Side-chain replacements in an antibody Fv designed against methionine–tRNA ligase

The target was methionine–tRNA ligase from the Microgenomates group, possibly a single domain of it: MKKDPITFDQFTALDIRVGYIVDCQRVEGSEKLLLSTVDLGADYGTVTILSGIGPWFGPADLKGKKTAFLANLAPRPMMGHISQGMMLLVDAEDDTGKPLIMDLPSDSIPGQILR

The starting Fv, with VH and VL each numbered sequentially, was: VH: QVQLQESGAELVRPGASVKLSCKASGYTFTSLGMNWVKQRPGQGLEWIGNIFPVINYANYNQKFKDKATLTVDKSSNTAYIQLSSPTSEDSAVYYCTRLHDKIVYWGQGTTLTVSA VL: DIQLTQSPALMSASPGEKVTMTCSASSSLESVYWYQQKPRSSPKPWIYLTSNLASGVPARFSGSGSGTSYSLTISSMEAEDAATYYCQQAEDEVETFGGGTKLELK

Here is the predicted structure of the unmutated complex.
């Protein structure tokens, strides 16, 4: 289903940037949540981000990856932790529900803006 | 060991602002929050809100948004709840709690009495 | 907000009886926590993550459930089990407690 159009100003309000996953751990007591420590460049620094991909991925699958993040999402508490952004994922099209993690060019740098 | 030590019992007059404290020890924190819970005599448990020291972000139950202010002093690892314009409805035991490693830890509770 | 409804609000049981109380959620949860509270005492962690007994909790207690329906069961009531039991969800942005089930010795 196609979403309604947005304005250019609505799109430019999103801070989508390259993030590097410095560390990752499972959230104790949750089978769904992974807690990533993410370098979002000099202005955001290192933040914590919760992602509901634990059923399909472990910490070793995420640590060291560069992928895209929405950096300016309002903070959200989950399972006693605070999430300071959102990992952008390719949504599943099959019965497994498994999302895909985007690969970025090897020369991308944490904090670079996606536009 | 995670330990939560709350301030002692308070007796206040109606309208006199009051601030209760909860000192945490026994862990290093990056993204964990501190919760506050109210229990009136003979009543159930009400979640007031939580605060996340790493970014000084407080989140409230709508019922308490205009009554409670949550703050934190990271250097002393102490969380605070301030109650504005207390009434007899605010007389209760106030608990601090924290989810850590699958377990919810509880302070011993602070009894607040707002005199008539 | 995810509301938790505990049933029954009040119940009684004789020693040896099986006791079951429920906690219903307005939206699907991954898990719930249970607490035991006796008069003049703070709540004690009793069952964490739906089915795991906290340290020192007798084996006659069990917890189960998924989605929107959870329960606490005592296989054989003992006098010391008379207390109020609360369920809690701690996964949503706004955390909530159930209204409690007061269990009395008959």
């Amino acid at each position: 289903m196609k979403k309604d159009p947005i304005t250019f100003d609505q799109f430019t309000a999103l801070d989508i940037r390259v993030g590097y996953i410095v560390d990752c751990q499972r959230v104790e007591g949750s089978e769904k949540l992974l807690l990533s420590t993410v370098d979002l460049g000099a202005d955001y620094g290192t933040v914590t981000i919760l992602s509901g991909i634990g059923p399909w991925f472990g910490p070793a699958d995420l640590k060291g990856k560069k992928t895209a993040f929405l950096a300016n999402l309002a903070p959200r508490p989950m399972m006693g932790h605070i999430s300071q952004g959102m990992m952008l994922l390719v949504d599943a099209e099959d019965d497994t529900g498994k999302p895909l993690i985007m690969d970025l060019p090897s020369d991308s740098i944490p904090g670079q803006i996606l536009r | 060991q995670v330990q939560l030590q709350e301030s002692g019992a308070e007796l206040v007059r109606p309208g006199a602002s009051v601030k209760l404290s909860c000192k945490a020890s026994g862990y290093t924190f990056t993204s964990l929050g501190m919760n506050w819970v109210k229990q009136r005599p003979g009543q159930g448990l009400e979640w007031i809100g939580n605060i996340f020291p790493v970014i000084n972000y407080a989140n409230y139950n709508q019922k308490f948004k205009d009554k409670a202010t949550l703050t934190v002093d990271k250097s002393s690892n102490t969380a605070y709840i301030q109650l504005s314009s207390p009434t007899s409805e605010d007389s209760a035991v106030y608990y601090c709690t924290r989810l850590h490693d699958k377990i919810v830890y509880w302070g011993q509770g602070t009894t607040l009495t707002v005199s008539a | 907000d995810i509301q938790l409804t505990q049933s029954p609000a009040l119940m009684s049981a004789s020693p040896g009886e099986k006791v079951t109380m429920t906690c219903s959620a307005s939206s699907s949860l991954e898990s719930v926590y249970w607490y035991q509270q006796k008069p003049r005492s703070s709540p004690k962690p009793w069952i964490y993550l739906t089915s795991n007994l906290a340290s020192g909790v007798p084996a006659r207690f069990s917890g189960s459930g998924s989605g929107t329906s959870y329960s606490l069961t005592i296989s054989s009531m003992e006098a010391e089990d008379a207390a109020t039991y609360y369920c809690q969800q701690a996964e949503d942005e706004v955390e909530t407690f159930g209204g409690g089930t007061k269990l009395e010795l008959k």

All structures and binding outcomes here were predicted from models of the complex, and none was measured.

The VL E91N mutant was computed to bind about as tightly as the starting design. In CDR-L3, VL Glu91 lay against target Met79 and made a main-chain hydrogen bond with it, and asparagine did both as well. A bond between backbones does not require a particular side chain, which may explain why the charge was dispensable.

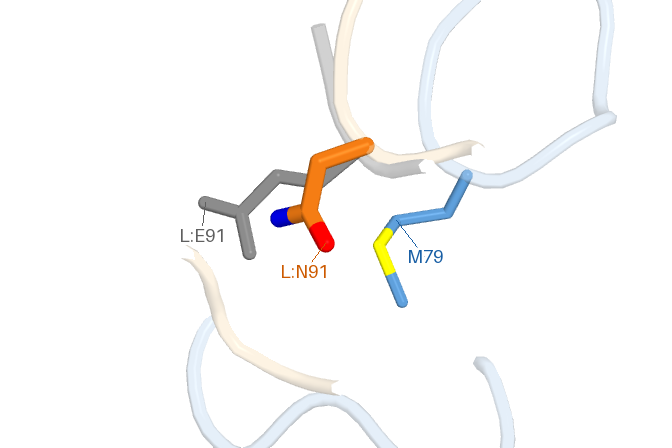
VL E91N beside target Met79, with the old side chain in gray, the new one in orange and the target in blue. Each close-up shows one of several predicted models, with close polar atoms joined by dashes; a bond that most other predictions lack is treated as absent in the text.

Together, VH N50V and F52M rendered the binder far less potent in the prediction. In CDR-H2, VH Asn50 had only grazed target Pro77, whereas VH Phe52 had rested against Pro77, Gly80, His81 and Ile82. The mutant could not be placed reliably on the target. Exchanging a rigid ring for flexible methionine was a plausible cause, but the two replacements were not tested separately.

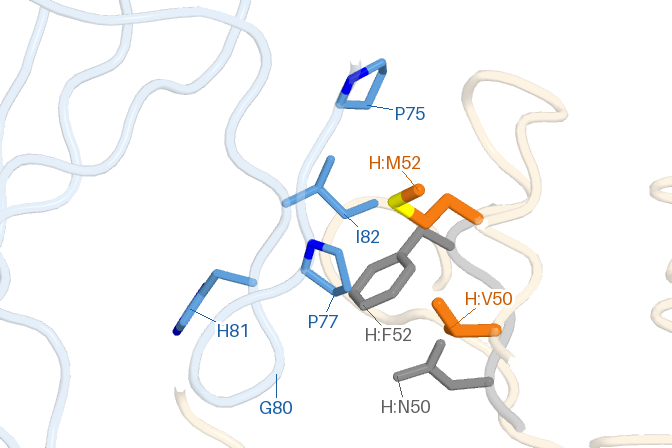
VH F52M and N50V with target Pro75, Pro77, Gly80, His81 and Ile82.

The predicted binding of the VH L32V mutant paralleled that of the starting design. Leucine at this CDR-H1 position had leaned on target His81, while the shorter valine only brushed Gly80. Neighboring VH Ser31 lost its hydrogen bonds to target His81 and Ile82, and VH Ile55 gained contact with Ile82. The CDR-H1 contacts therefore seemed either minor or easily compensated.

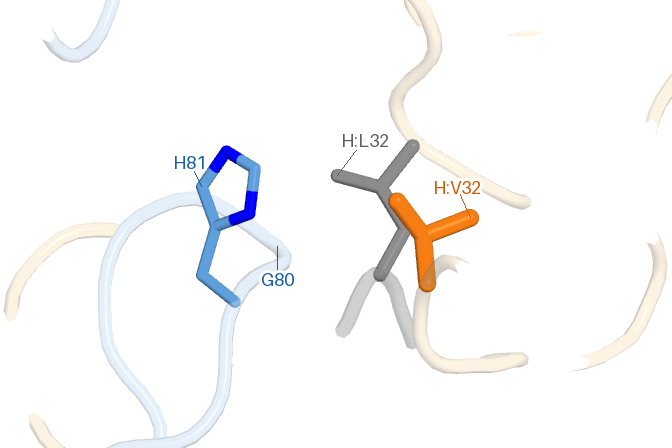
VH L32V near target Gly80 and His81.

Essentially unaltered binding was computed for the combination of VH Y57F, L99V and K102E. In CDR-H2, VH Phe57 covered target Pro75, Pro77 and Ile82 just as tyrosine had, suggesting that the ring mattered more than the hydroxyl. In CDR-H3, VH Val99 lost the leucine's contact with target Met79, and VH Glu102 put a negative charge against target Glu28, where lysine had been. Neither change produced a net penalty in this combination, and the starting design remained the best design so far.

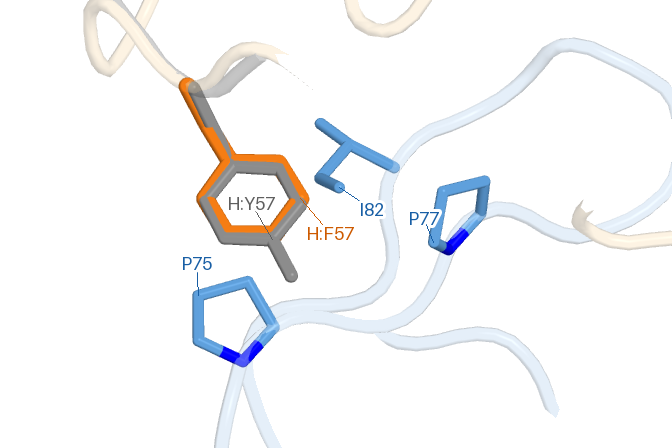
VH Y57F against target Pro75, Pro77 and Ile82.

VL A90P made the binder more potent in the prediction and was carried forward. The CDR-L3 alanine had scarcely reached target Met79 and Gly80, but proline formed a main-chain hydrogen bond with Met79, necessarily through its carbonyl, since it has no amide hydrogen. Alanine had made such a bond in the VL E91N and VH L32V mutants without benefit, so the bond alone was an incomplete explanation. The proline ring may have held the loop in a shape suited to binding.

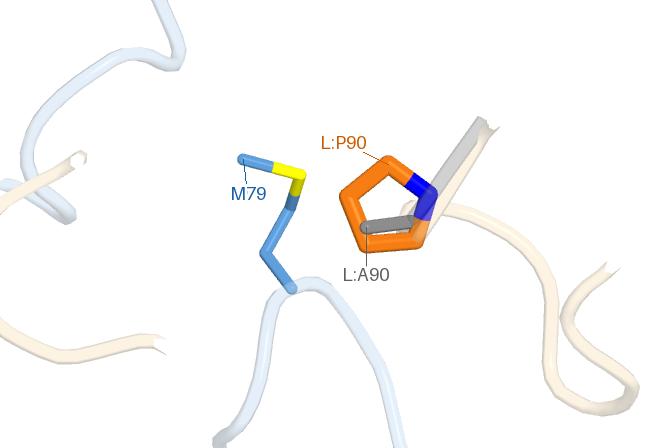
VL A90P beside target Met79.

In the model, the VL Y33F mutant bound about as well as the best design so far and was not retained. VL Tyr33, in CDR-L1, had only a marginal contact with target Met79, and phenylalanine had no persistent one. The hydroxyl apparently contributed little.

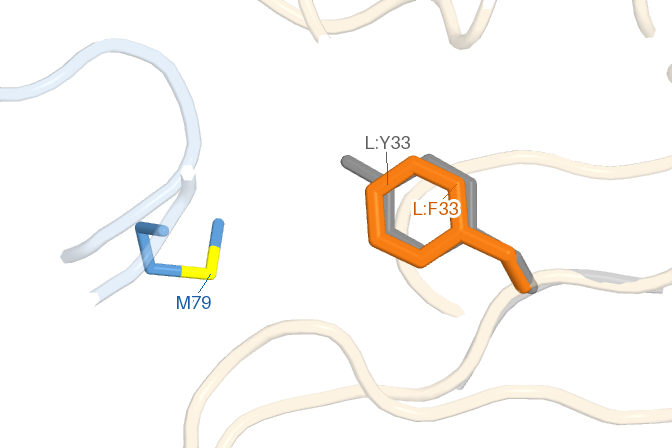
VL Y33F near target Met79.

Tighter binding was computed for VH L32G, F52W and Y57W together, and this mutant became the best design so far. VH Gly32 gave up the leucine's contact with target His81. VH Trp52 kept all the partners of the phenylalanine, namely target Pro77, Gly80, His81 and Ile82. VH Trp57 spanned target Pro75, Pro77 and Ile82, whereas tyrosine in the preceding design had engaged only Pro75 and Ile82. Broad indole rings are well suited to covering prolines and aliphatic side chains, which offered a likely explanation, although no single replacement could be credited.

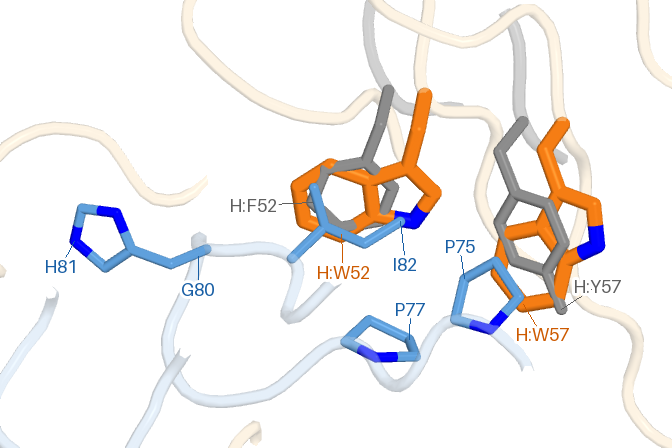
VH F52W and Y57W against target Pro75, Pro77, Gly80, His81 and Ile82.

Combining VH N50H with VL E91D and D92G left the binder far less potent in the prediction. VH His50 pressed on target Pro77 more closely than asparagine had. VL Asp91 stayed against target Met79 and added a hydrogen bond to its backbone, while VL Gly92 skimmed Pro77, like the aspartate before it, and also Met78. However, VL Pro90 lost its bond to Met79, and VL Glu30 lost its hold on target Lys32. A flexible glycine or a bulkier histidine may have shifted the loops, so that local gains came at the expense of established contacts.

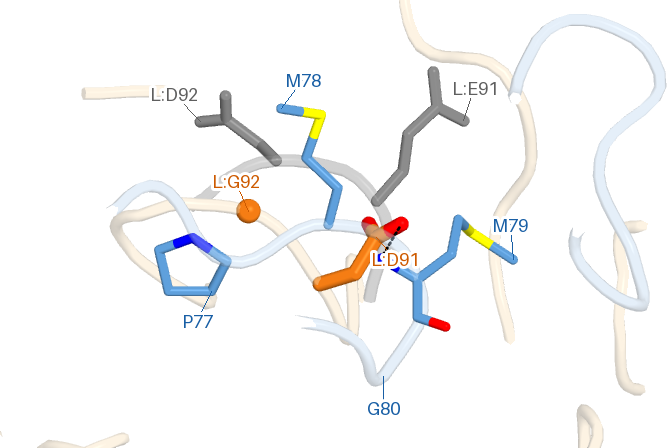
VL E91D and D92G with target Pro77, Met78, Met79 and Gly80.

The mutant carrying VH G32F and W57I fell far short of the best design so far in predicted binding. No dependable structure of the complex emerged. Isoleucine lacked the flat face that VH Trp57 had laid over target Pro75, Pro77 and Ile82, and phenylalanine added bulk where VH Gly32 had sat at the edge of target Gly80. Either could have been responsible.

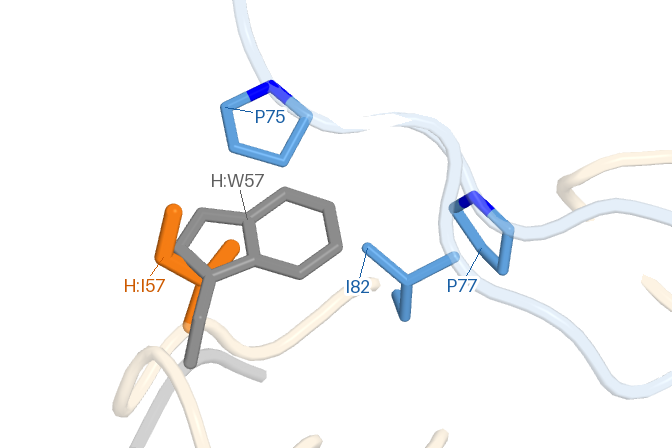
VH W57I with target Pro75, Pro77 and Ile82.

Much weaker binding was computed for VL E30K. This CDR-L1 glutamate had lain against target Ser30 and Lys32, hydrogen bonding to Ser30 and to the backbone of Glu31 and Lys32. With lysine, the model found no convincing arrangement of the complex. A carboxylate can accept hydrogen bonds from a loop's hydroxyl and amide groups, whereas a lysine side chain cannot, and its charge might also have been repelled by target Lys32.

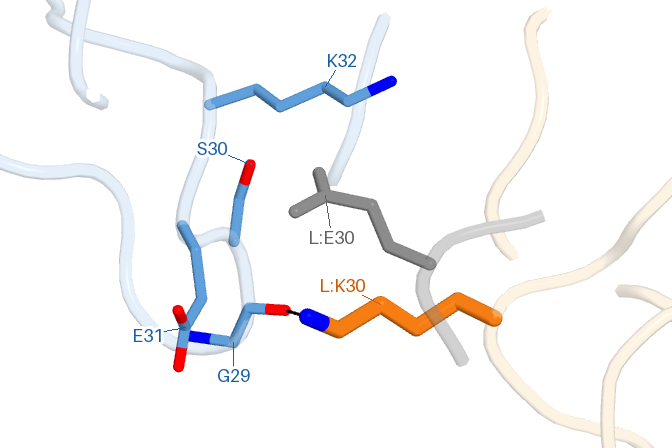
VL E30K at the target loop of Gly29, Ser30, Glu31 and Lys32.

VL Y33I was predicted to make the binder less potent. Isoleucine lost the tyrosine's faint contact with target Met79, but so had phenylalanine, at no cost, so the contacts did not explain the result. An aromatic ring here may have supported the binder's own loops in a way that a branched aliphatic side chain could not.

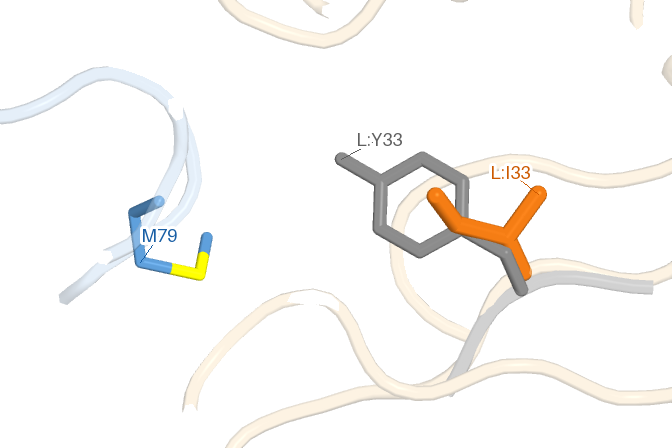
VL Y33I near target Met79.

The modeled binding of the mutant with VH V54I, VH L99M and VL L49P matched that of the best design so far, which was kept. VH Ile54 lost the valine's light touch on target Ile82. VH Met99 took over the leucine's contacts with target Met79 and Gly80, and VL Pro49, in CDR-L2, still met target Gly29. VH Asp101 and Lys102 came against target Glu28, while VL Glu91 lost contact with Met79. These exchanges among nonpolar side chains appeared to be tolerated, at least as a set.

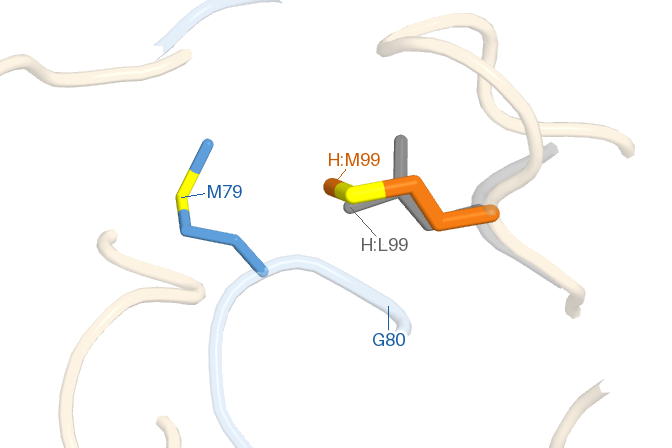
VH L99M beside target Met79 and Gly80.

For VH W57T, the computed binding was far weaker, and the binder could not be positioned with confidence. Small, polar threonine could hardly cover target Pro75, Pro77 and Ile82 as tryptophan had. Because this replacement was made alone, it showed directly how much the prediction depended on this position. It also suggested that losing the ring had contributed to the result with isoleucine.

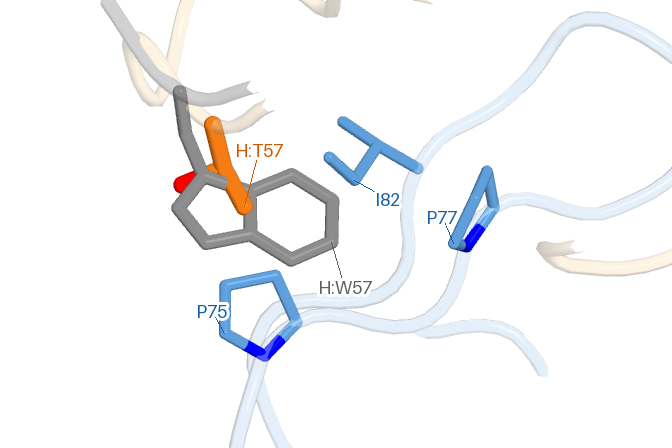
VH W57T, laid onto the earlier design's pose, with target Pro75, Pro77 and Ile82.

VL E30T, L49F and D92Q together rendered the binder far less potent in the model. VL Thr30 made none of the glutamate's hydrogen bonds and merely brushed target Gly29. VL Phe49 reached target Glu28 as well as Gly29, and VL Gln92 stayed as marginal to target Pro77 as aspartate had been. A salt bridge between VL Glu93 and target Arg76 also disappeared. Given the result with lysine, the loss of VL Glu30 was the likeliest cause, though this mutant did not isolate it.

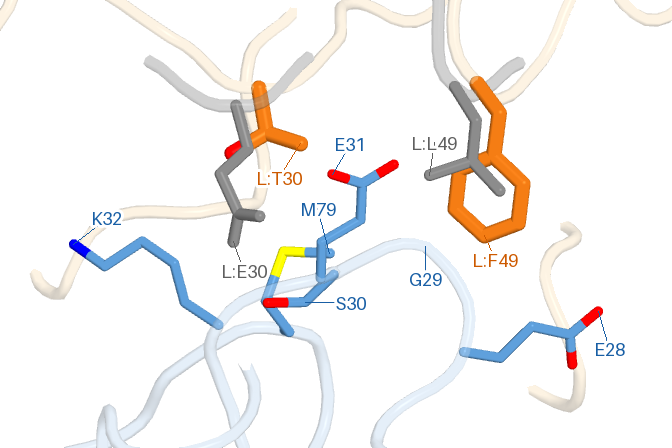
VL E30T and L49F with target Glu28, Gly29, Ser30, Glu31, Lys32 and Met79.

The mutant with VH D101K and VL V94Q outperformed the best design so far in predicted binding, and both replacements were carried forward. In CDR-H3, VH Asp101 had had no lasting contact with the target, whereas lysine settled against target Glu28. VL position 94 made no stable contact as either valine or glutamine, and nearby VL Glu93 lost its contact with target Pro77. Placing a positive charge near Glu28 was the more obvious explanation, but an indirect effect of the glutamine could not be excluded.

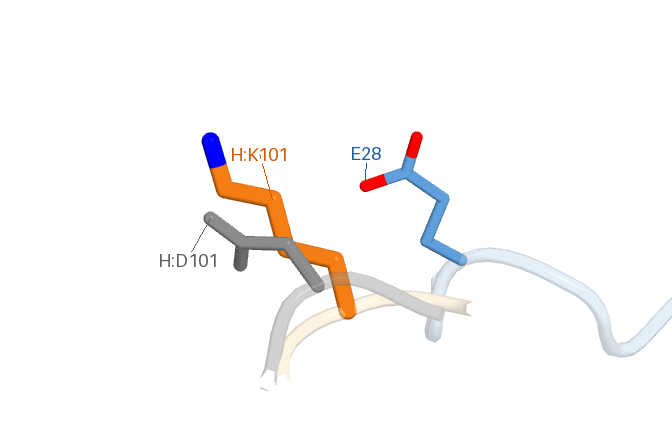
VH D101K beside target Glu28.

Far weaker binding was computed for VL E30L. Leucine still lay against target Lys32, but the hydrogen bonds to Ser30 and to the backbone of Glu31 and Lys32 were gone, and renewed contact between VL Glu93 and target Pro77 did not compensate. Since leucine is uncharged and close to glutamate in size, the result pointed to the carboxylate itself as the important feature, consistent with the lysine and threonine mutants.

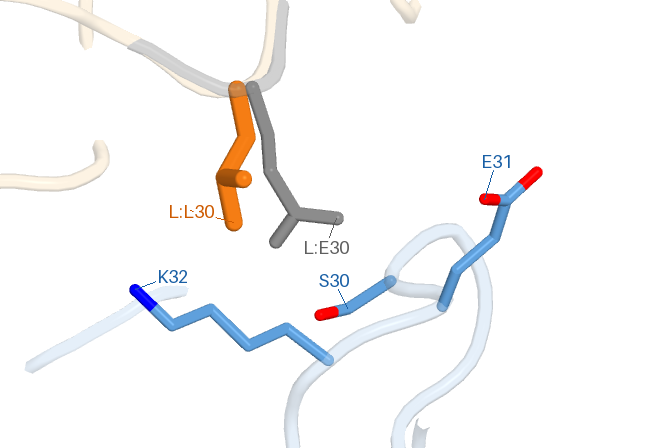
VL E30L with target Ser30, Glu31 and Lys32.

The best design overall carried VH L32G, F52W, Y57W and D101K together with VL A90P and V94Q. It was predicted to bind far better than the starting design, with a confidently modeled interface.

Its sequence was: VH: QVQLQESGAELVRPGASVKLSCKASGYTFTSGGMNWVKQRPGQGLEWIGNIWPVINWANYNQKFKDKATLTVDKSSNTAYIQLSSPTSEDSAVYYCTRLHKKIVYWGQGTTLTVSA VL: DIQLTQSPALMSASPGEKVTMTCSASSSLESVYWYQQKPRSSPKPWIYLTSNLASGVPARFSGSGSGTSYSLTISSMEAEDAATYYCQQPEDEQETFGGGTKLELK

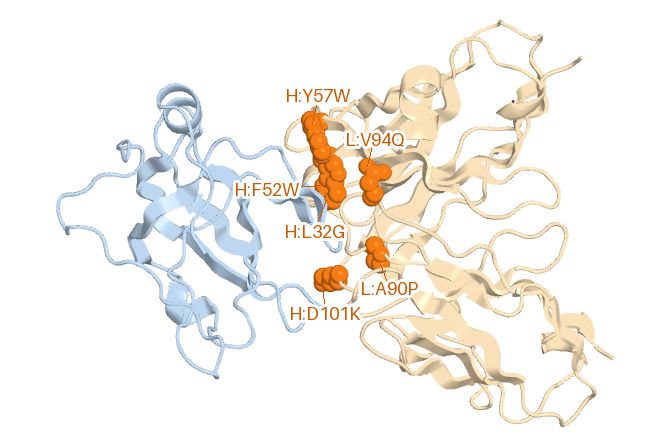
The final complex, with the target in pale blue, the binder in pale orange and the side chains that differ from the start as orange spheres.

Taken together, the predictions favored a binder that gripped two regions of this target. The largely nonpolar stretch from target Pro75 to Ile82 was best covered by large aromatic side chains at VH 52 and 57, flanked by VH Ile55 and Asn59. Target Met79 was met by leucine or methionine at VH 99, by VL Glu91 and by the backbone of a proline at VL 90. The target loop from Glu28 to Lys32 called for polar partners, above all a glutamate at VL 30 to accept its hydrogen bonds, and probably a lysine at VH 101 beside Glu28.

The predictions argued against removing the carboxylate at VL 30 or giving up the aromatic ring at VH 57 or VL 33. Methionine at VH 52, phenylalanine at VH 32 and replacements at VH 50 or VL 92 appeared only in combinations predicted to bind far more weakly, so they remained suspect without being individually implicated.